# Minibinder variants against Chitinimonas YceI

The target is the polyisoprenoid-binding protein YceI from Chitinimonas.

Target sequence: MRKTTLTLALLASAGLAHATPADPAKSSVKFVFTQMNVPVEGQFKKFAADVAFDNAKLDASKVSIAVDLAAADAGSSDANQAMQMKEWFNTSAFPKATFTATQFKSLGAGKFQAIGQFALKGKTANLTVPFTVKPDAAKGQWFEGSFPLSRLAWKVGEGEWSDVGAVADAVQVKFKLYVPK

Starting binder: MSEEEVEERLREVARSYLERVVEERGEVSDSAVLLLRIGMINLANYLGGGSPEVIEAIFREIVEEYRERVERRAR

Predicted structure:
């Protein structure tokens, strides 16, 4: 009787999902913007993603992502410094962008949506992020997805920088995360 | 695209941008100069051409052209 009670308590404790960090060496967070009609792909060289994902128990799944905005690389030192400016990311005041989700939906065929809170430059809003999940031979998981953002809705590139003919409003965020077993 | 074609395209884009900046703002602002420098580097890379020295020379030439234009109109 007492051993059975302890076994049930251990099973209840084991039901709590533990997040696993994505491998930064195999993972990427990229962004694509258009400047003077030229597409430019940049990346964030420093980020952390902690993922607990079970496709059989989506209600127990969770994700937490934090991106270091000062680690943005858009292909030149001038661009990288400009993105830290007050009118852009304002990294001295807002060093990180974050996404946290505890709500997931299956769309079938290895496709999903994460529904969570996105925070950037002092603004927080709900965001639905589509992604796919694929296992690898080492029994880790690949998470891939992309979603659009309006840079001006997030106050990125304000003032004299708000000319959408010079820098388009749409930015595509692209991510690829490897979460080991 | 030849080096000459890349250089002509860089001049075209730089002039088109600064023409609009001057028309809309009445000046060649520091933010416009910075955005142009970044954009010319990106465009040259996209077109697969242009040495850094040539890109810088074109950039300086066009910016100075428009700064002088603004100064003349202000007098």
């Amino acid at each position: 009787m007492r051993k059975t009670t302890l076994t049930l308590a251990l099973l209840a404790s084991a039901g709590l999902a533990h997040a696993t960090p994505a491998d930064p060496a195999k993972s990427s967070v990229k962004f694509v913007f258009t400047q003077m009609n030229v597409p430019v792909e940049g990346q964030f060289k420093k980020f952390a993603a902690d993922v607990a994902f079970d496709n059989a128990k989506l209600d127990a799944s969770k994700v937490s992502i934090a991106v270091d905005l000062a680690a943005a690389d858009a292909g030149s030192s001038d661009a990288n410094q400009a993105m830290q400016m007050k009118e852009w990311f304002n990294t001295s005041a807002f060093p990180k962008a974050t996404f946290t989700a505890t709500q997931f939906k299956s769309l079938g065929a290895g496709k999903f949506q994460a529904i969570g809170q996105f925070a950037l430059k002092g603004k927080t809003a709900n965001l639905t992020v589509p992604f796919t999940v694929k296992p690898d031979a080492a029994k880790g998981q690949w998470f891939e997805g992309s979603f659009p953002l309006s840079r001006l809705a997030w106050k990125v590139g304000e003032g004299e920088w708000s000319d959408v003919g010079a820098v388009a409003d749409a930015v595509q965020v692209k991510f690829k995360l490897y979460v080991p077993k | 695209m030849s080096e000459e074609e890349v250089e002509e395209r860089l001049r075209e884009v730089a002039r088109s941008y600064l023409e609009r900046v001057v028309e809309e703002r009445g000046e060649v602002s520091d933010s416009a100069v910075l955005l142009l420098r970044i954009g010319m580097i990106n465009l040259a890379n996209y077109l697969g051409g242009g040495s850094p020295e040539v890109i810088e020379a074109i950039f300086r030439e066009i910016v100075e052209e428009y700064r002088e234009r603004v100064e003349r109109r202000a007098r």

All structures and binding effects described here are predicted by computation, not measured.

## 1. S29T+I38P

In the starting binder, the first baseline, loop residue Ser29 hydrogen-bonds to target Glu160, and Ile38 in helix 2 rests against target Asp78 and Ala79.

Predicted binding is essentially unchanged, and the baseline stays. Thr29 keeps the hydrogen bond through its hydroxyl, while Pro38 reaches the same partners as isoleucine. The binder shifts, gaining some contacts and losing others, which may cancel out.

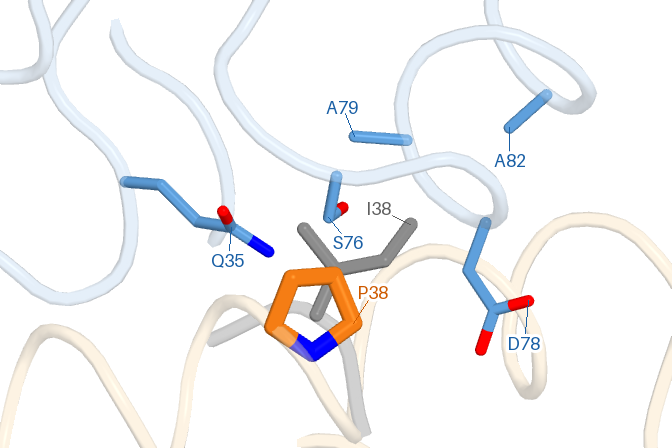
I38P beside target Asp78 and Ala79, with the old side chain gray, the new one orange and target residues blue. Only one of the repeated predictions is pictured each time, with dashes for its possible hydrogen bonds; the description keeps to bonds found in a majority of the models.

## 2. R37A+I38V

Both substitutions shorten side chains in helix 2, where Arg37 forms a salt bridge with target Asp78 and Ile38 meets target Asp78 and Ala79.

The variant reduces predicted binding and is dropped. Val38 retains its partners, but Ala37 makes no lasting contact, so the missing salt bridge is the likelier cause.

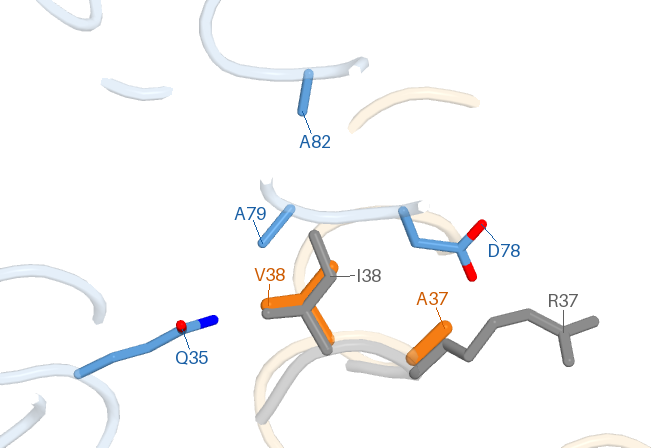
R37A and I38V near target Asp78 and Ala79.

## 3. R25Y+R37E

Arg25, in helix 1, pairs with the charge of target Glu160 and hydrogen-bonds to its backbone. Arg37 pairs with target Asp78.

Predicted binding is reduced, so neither substitution is kept. Tyr25 still lies against Glu160 and bonds to the backbone of target Gly159, but it is uncharged, and Glu37 brings a negative charge up to Asp78. Both changes probably suit these acidic sites poorly.

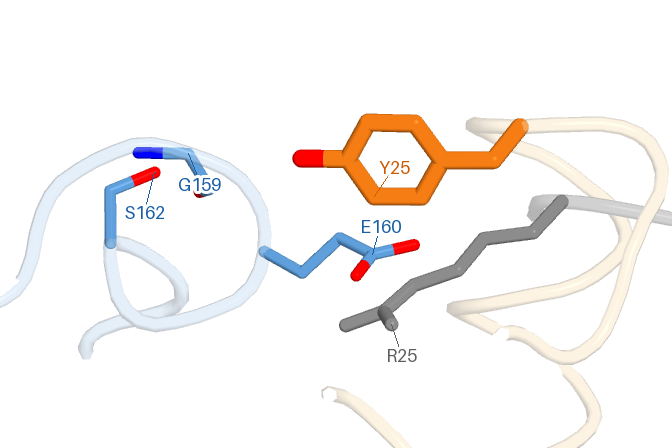
R25Y with target Gly159 and Glu160.

## 4. S31D+L35I

In helix 2, Ser31 hydrogen-bonds to target Glu160 and touches target Trp161. Leu35 contacts target Gln35, Trp161 and Val167, and its backbone bonds to Gln35.

Predicted binding improves, and this variant becomes the baseline. Ile35 keeps the backbone bond and sits against Glu160 and Trp161, while binder Ile38 now reaches Trp161 too. Snugger nonpolar packing around the tryptophan could explain the gain. Asp31 touches Glu160, although its charge looks unfavorable so near that residue and target Glu87. Neither substitution can be credited separately.

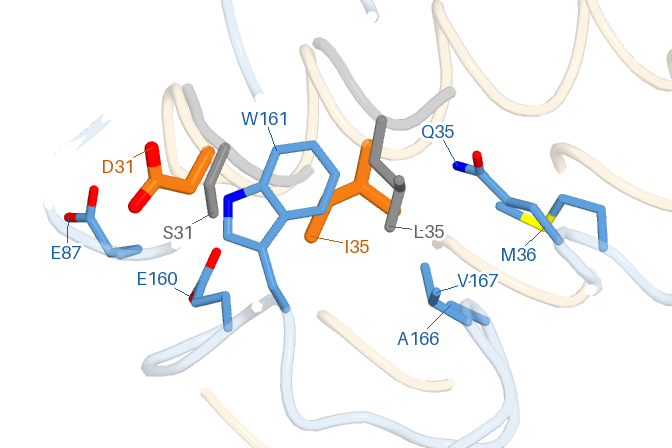
S31D and L35I among target Gln35, Glu87, Glu160 and Trp161.

## 5. R37V+I38M

The baseline's Arg37 bridges to target Asp78, and its Ile38 contacts target Asp78, Ala79 and Trp161.

Predicted binding is greatly reduced, and the pair is discarded. Val37 only grazes Asp78, and Met38 touches just Ala79 and Trp161. Releasing the aspartate at both positions may account for the size of the loss.

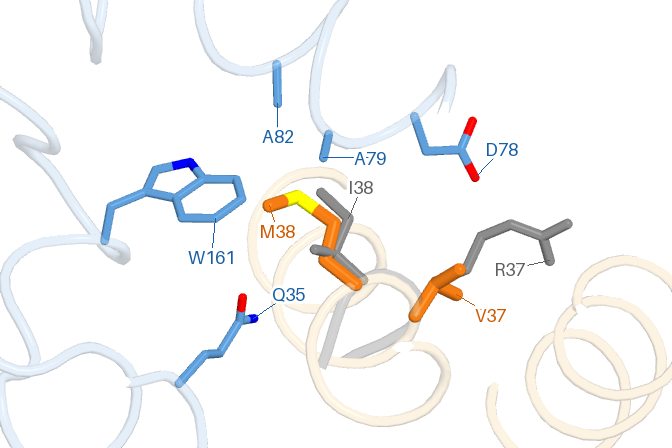
R37V and I38M near target Asp78, Ala79 and Trp161.

## 6. R25M+I38A

This variant replaces Arg25, which forms a salt bridge with target Glu160, and Ile38, which lies against target Asp78, Ala79 and Trp161.

A large reduction in predicted binding leaves the baseline in place. The binder has no reliable modelled placement, so new contacts cannot be read. Losing both a charge pair and nonpolar surface is a plausible cause.

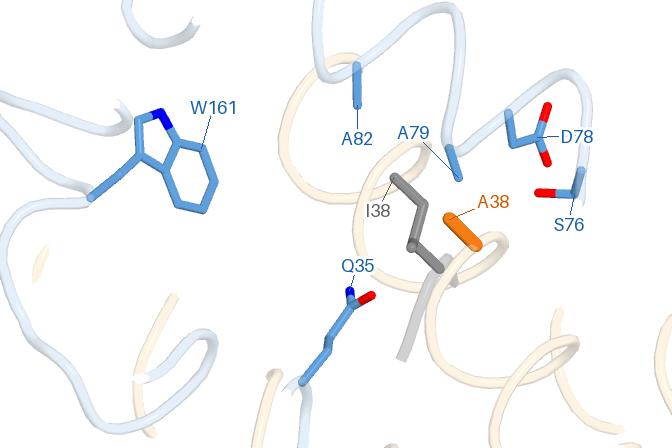
I38A with target Asp78, Ala79 and Trp161.

## 7. I38F+N42R

Ile38 touches target Asp78, Ala79 and Trp161. One helical turn along, Asn42 hydrogen-bonds to target Gln35 and contacts target Val40.

With this pair, predicted binding is reduced, and the baseline holds. Phe38 trades Ala79 for target Ala82, while Arg42 keeps its partners and adds a bond to the backbone of target Ala74. However, binder Arg37 loses its salt bridge and Ile35 its backbone bond, suggesting that the larger side chains disturb their neighbors.

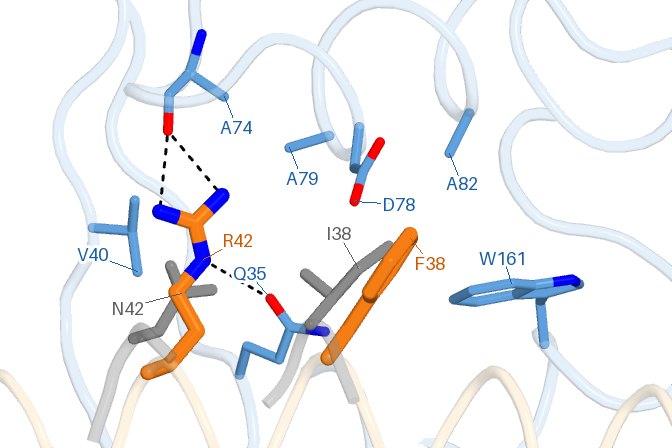
I38F and N42R with target Gln35, Val40, Ala74, Ala82 and Trp161.

## 8. I35E+R37K

Ile35 sits against target Glu160 and Trp161, with its backbone bonded to target Gln35. Arg37 pairs with target Asp78.

The substitutions reduce predicted binding and are not retained. Lys37 preserves the salt bridge. Glu35 keeps the backbone bond and Trp161 but leaves Glu160, and binder Ile38 loses Trp161. A carboxylate in this partly nonpolar site is the more likely problem.

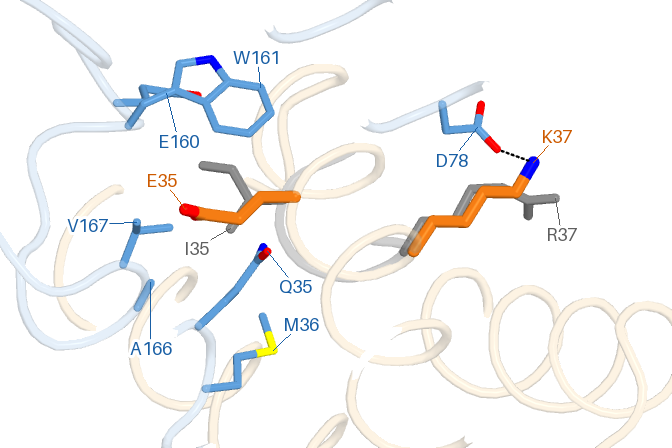
I35E and R37K near target Gln35, Asp78, Glu160 and Trp161.

## 9. I35R+I38Y

Both isoleucines contact target Trp161. Ile35 also meets target Gln35 and Glu160, and Ile38 meets target Asp78 and Ala79.

Predicted binding is sharply reduced, so both isoleucines stay. Arg35 gains a salt bridge with target Asp163 and a bond to the Glu160 backbone, but drops the bond to Gln35. Tyr38 loses Ala79, and binder Arg25 and Ser29 both let go of Glu160. The added bulk seems to cost more than the new bonds repay.

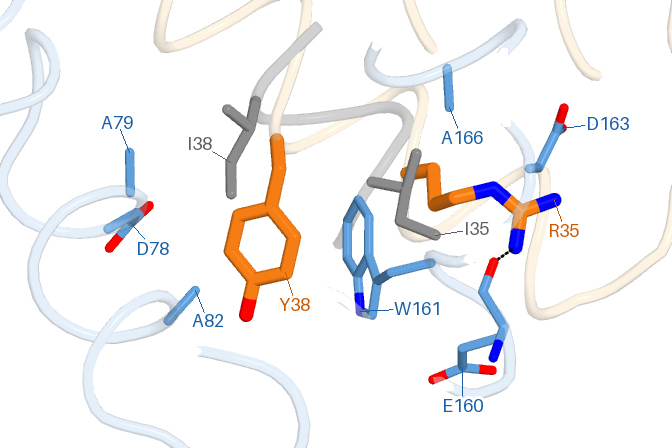
I35R and I38Y with target Asp78, Glu160, Trp161 and Asp163.

## 10. V13M+V33A

Val13, in helix 1, touches target Met36. Val33, in helix 2, has no consistent target contact.

Here predicted binding is improved, and both substitutions enter the baseline. Met13 still contacts Met36, and Ala33 remains off the interface. Binder Leu36 regains contact with Met36, and Arg25 adds a salt bridge to target Asp163. The longer, flexible methionine may fit better, or the alanine may let the helices settle differently.

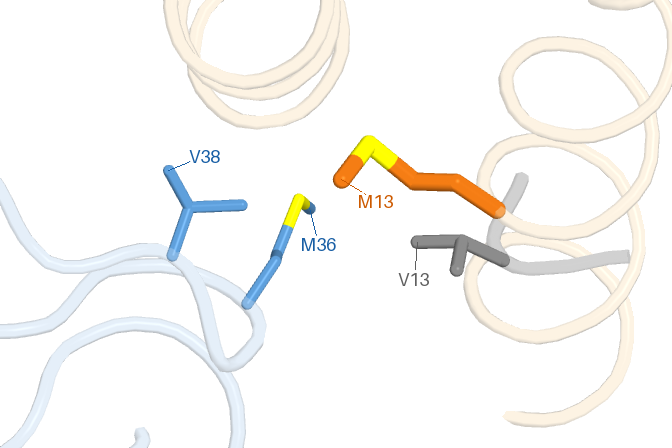
V13M beside target Met36 and Val38.

## 11. E8R+R37K

Glu8, in helix 1, makes no sustained contact with the target, whereas Arg37 pairs with target Asp78.

The variant leaves predicted binding about unchanged and is not carried forward. Arg8 also stays clear of the target, and Lys37 maintains the salt bridge. Position 37 appears to accept either positive residue, which supports I35E as the source of the loss in variant 8.

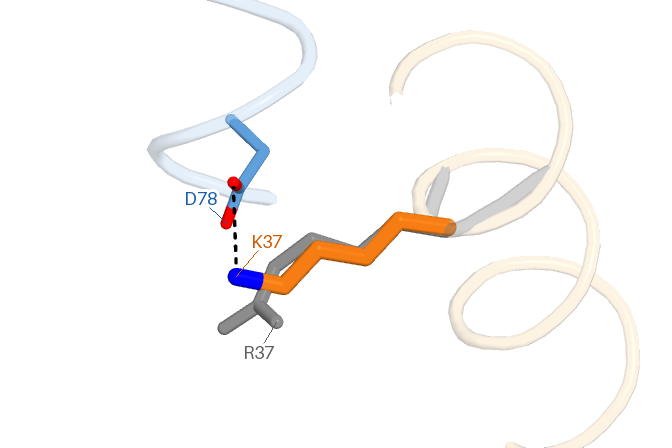
R37K beside target Asp78.

## 12. I35Y+G39S

Ile35 contacts target Gln35, Glu160 and Trp161. Gly39, a turn further along helix 2, only brushes target Gln35 and Met36.

Predicted binding is much reduced, and the baseline is retained. Tyr35 spreads across target Gln35, Met36, Trp161, Ala166 and Val167, and Ser39 hydrogen-bonds to Gln35. Yet binder Leu36 loses Met36, Ile38 loses Trp161, and Arg25 loses target Asp163. The larger residues may wedge the helix away from its seat.

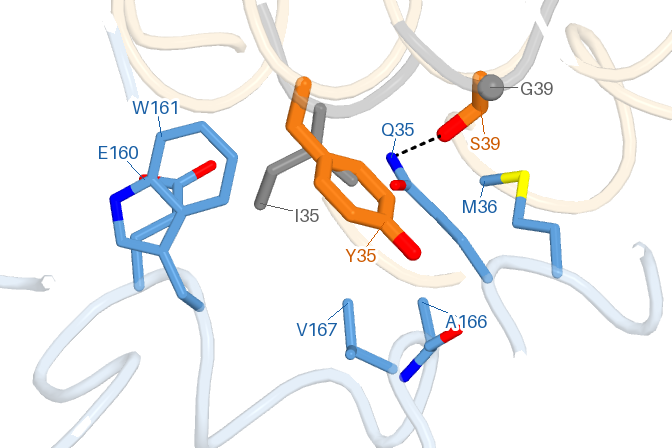
I35Y and G39S among target Gln35, Met36, Trp161 and Ala166.

## 13. A32R+G39Q

Two small residues of helix 2 are enlarged: Ala32, which skims target Glu160, and Gly39, which skims target Gln35 and Met36.

The result is a steep reduction in predicted binding, and neither is kept. Arg32 forms a salt bridge with Glu160, and Gln39 bonds to the Gln35 backbone. Meanwhile binder Ser29 loses Glu160, Leu36 loses Met36, and Arg25 loses target Asp163. Together with variant 12, this suggests little spare room at position 39.

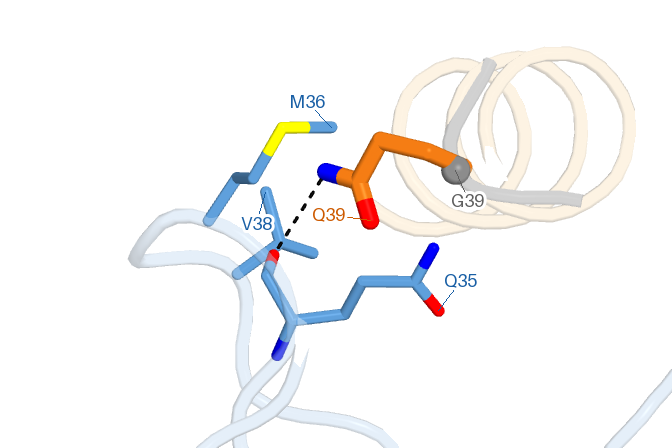
G39Q next to target Gln35 and Met36.

## 14. R25Y+L34F

Arg25 forms salt bridges with target Glu160 and Asp163, while Leu34, in helix 2, leans on target Trp161.

Predicted binding is heavily reduced, and the variant is set aside. No dependable binding arrangement emerges. Every variant lacking Arg25 fares worse, which points to its charge, although crowding by Phe34 may contribute.

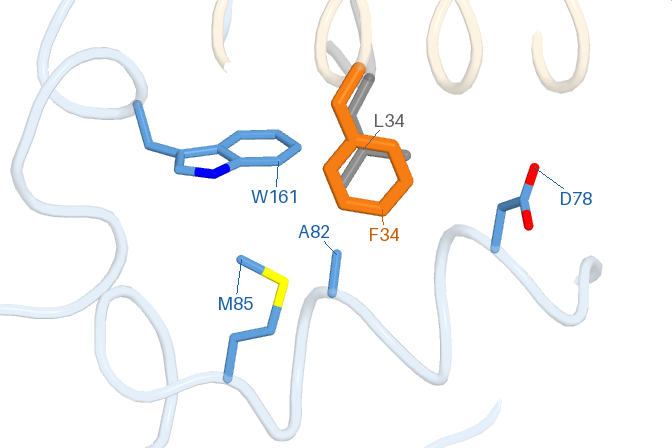
L34F near target Met85 and Trp161.

## 15. D31Y+I38N

Asp31 touches target Glu160 and lies near the like charge of target Glu87. Ile38 contacts target Asp78, Ala79 and Trp161.

This combination strongly reduces predicted binding, so the baseline stands. Tyr31 hydrogen-bonds to Glu87 and reaches target Met85, but polar Asn38 keeps only Ala79, and binder Arg25 loses its salt bridge with Glu160. These losses probably outweigh relief of the charge repulsion.

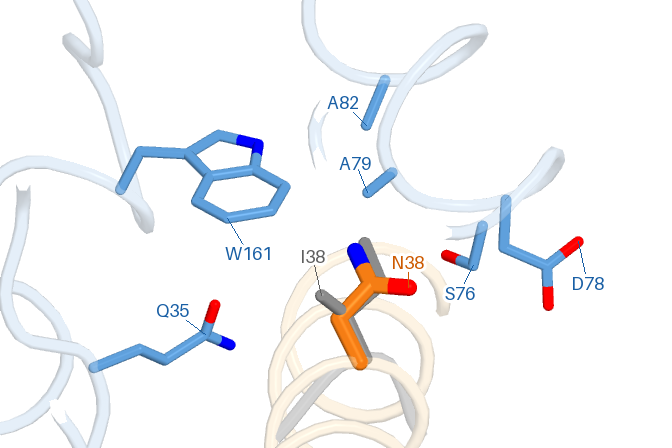
I38N with target Asp78, Ala79 and Trp161.

## The best design

Variant 10 is the best overall, carrying V13M+S31D+V33A+L35I. Its predicted binding is greatly improved over the starting binder, and its interface is modelled with confidence.

Final binder: MSEEEVEERLREMARSYLERVVEERGEVSDDAALILRIGMINLANYLGGGSPEVIEAIFREIVEEYRERVERRAR

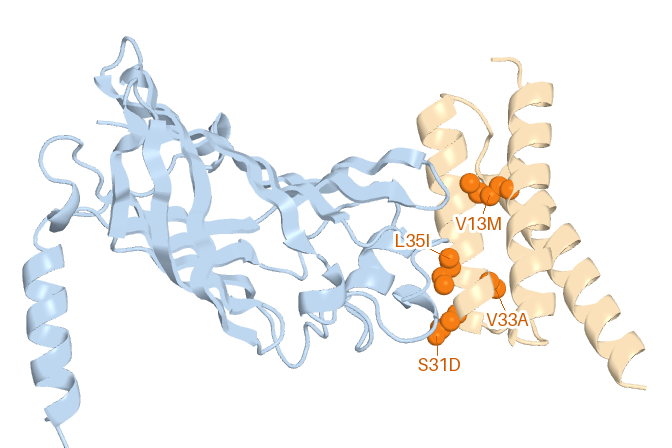
The final complex, with the target pale blue, the binder pale orange and the substituted side chains as orange spheres.

## What the target wants

The predictions favor positive charges facing the target's acidic residues: binder Arg25 for Glu160 and Asp163, and arginine or lysine at position 37 for Asp78. Binder Arg20, never varied, also pairs with Asp163. Serine or threonine at position 29 supplies a hydrogen bond to Glu160.

Around target Trp161, they favor medium-sized aliphatic side chains, namely binder Leu34, Ile35 and Ile38, though proline at 38 is tolerated in the starting binder. Binder Met13, Tyr17 and Leu36 cover target Met36. Binder Asn42 bonds to target Gln35, and Leu43 and Tyr46 rest on the strand around target Val38.

Because substitutions come in pairs, individual effects remain inferences. The predictions argue against removing the positive charge at 25 or 37, placing charged or aromatic residues at 35, using aromatic or polar residues at 38, and enlarging Gly39. On this surface, new contacts from a larger side chain repeatedly come at the expense of existing ones.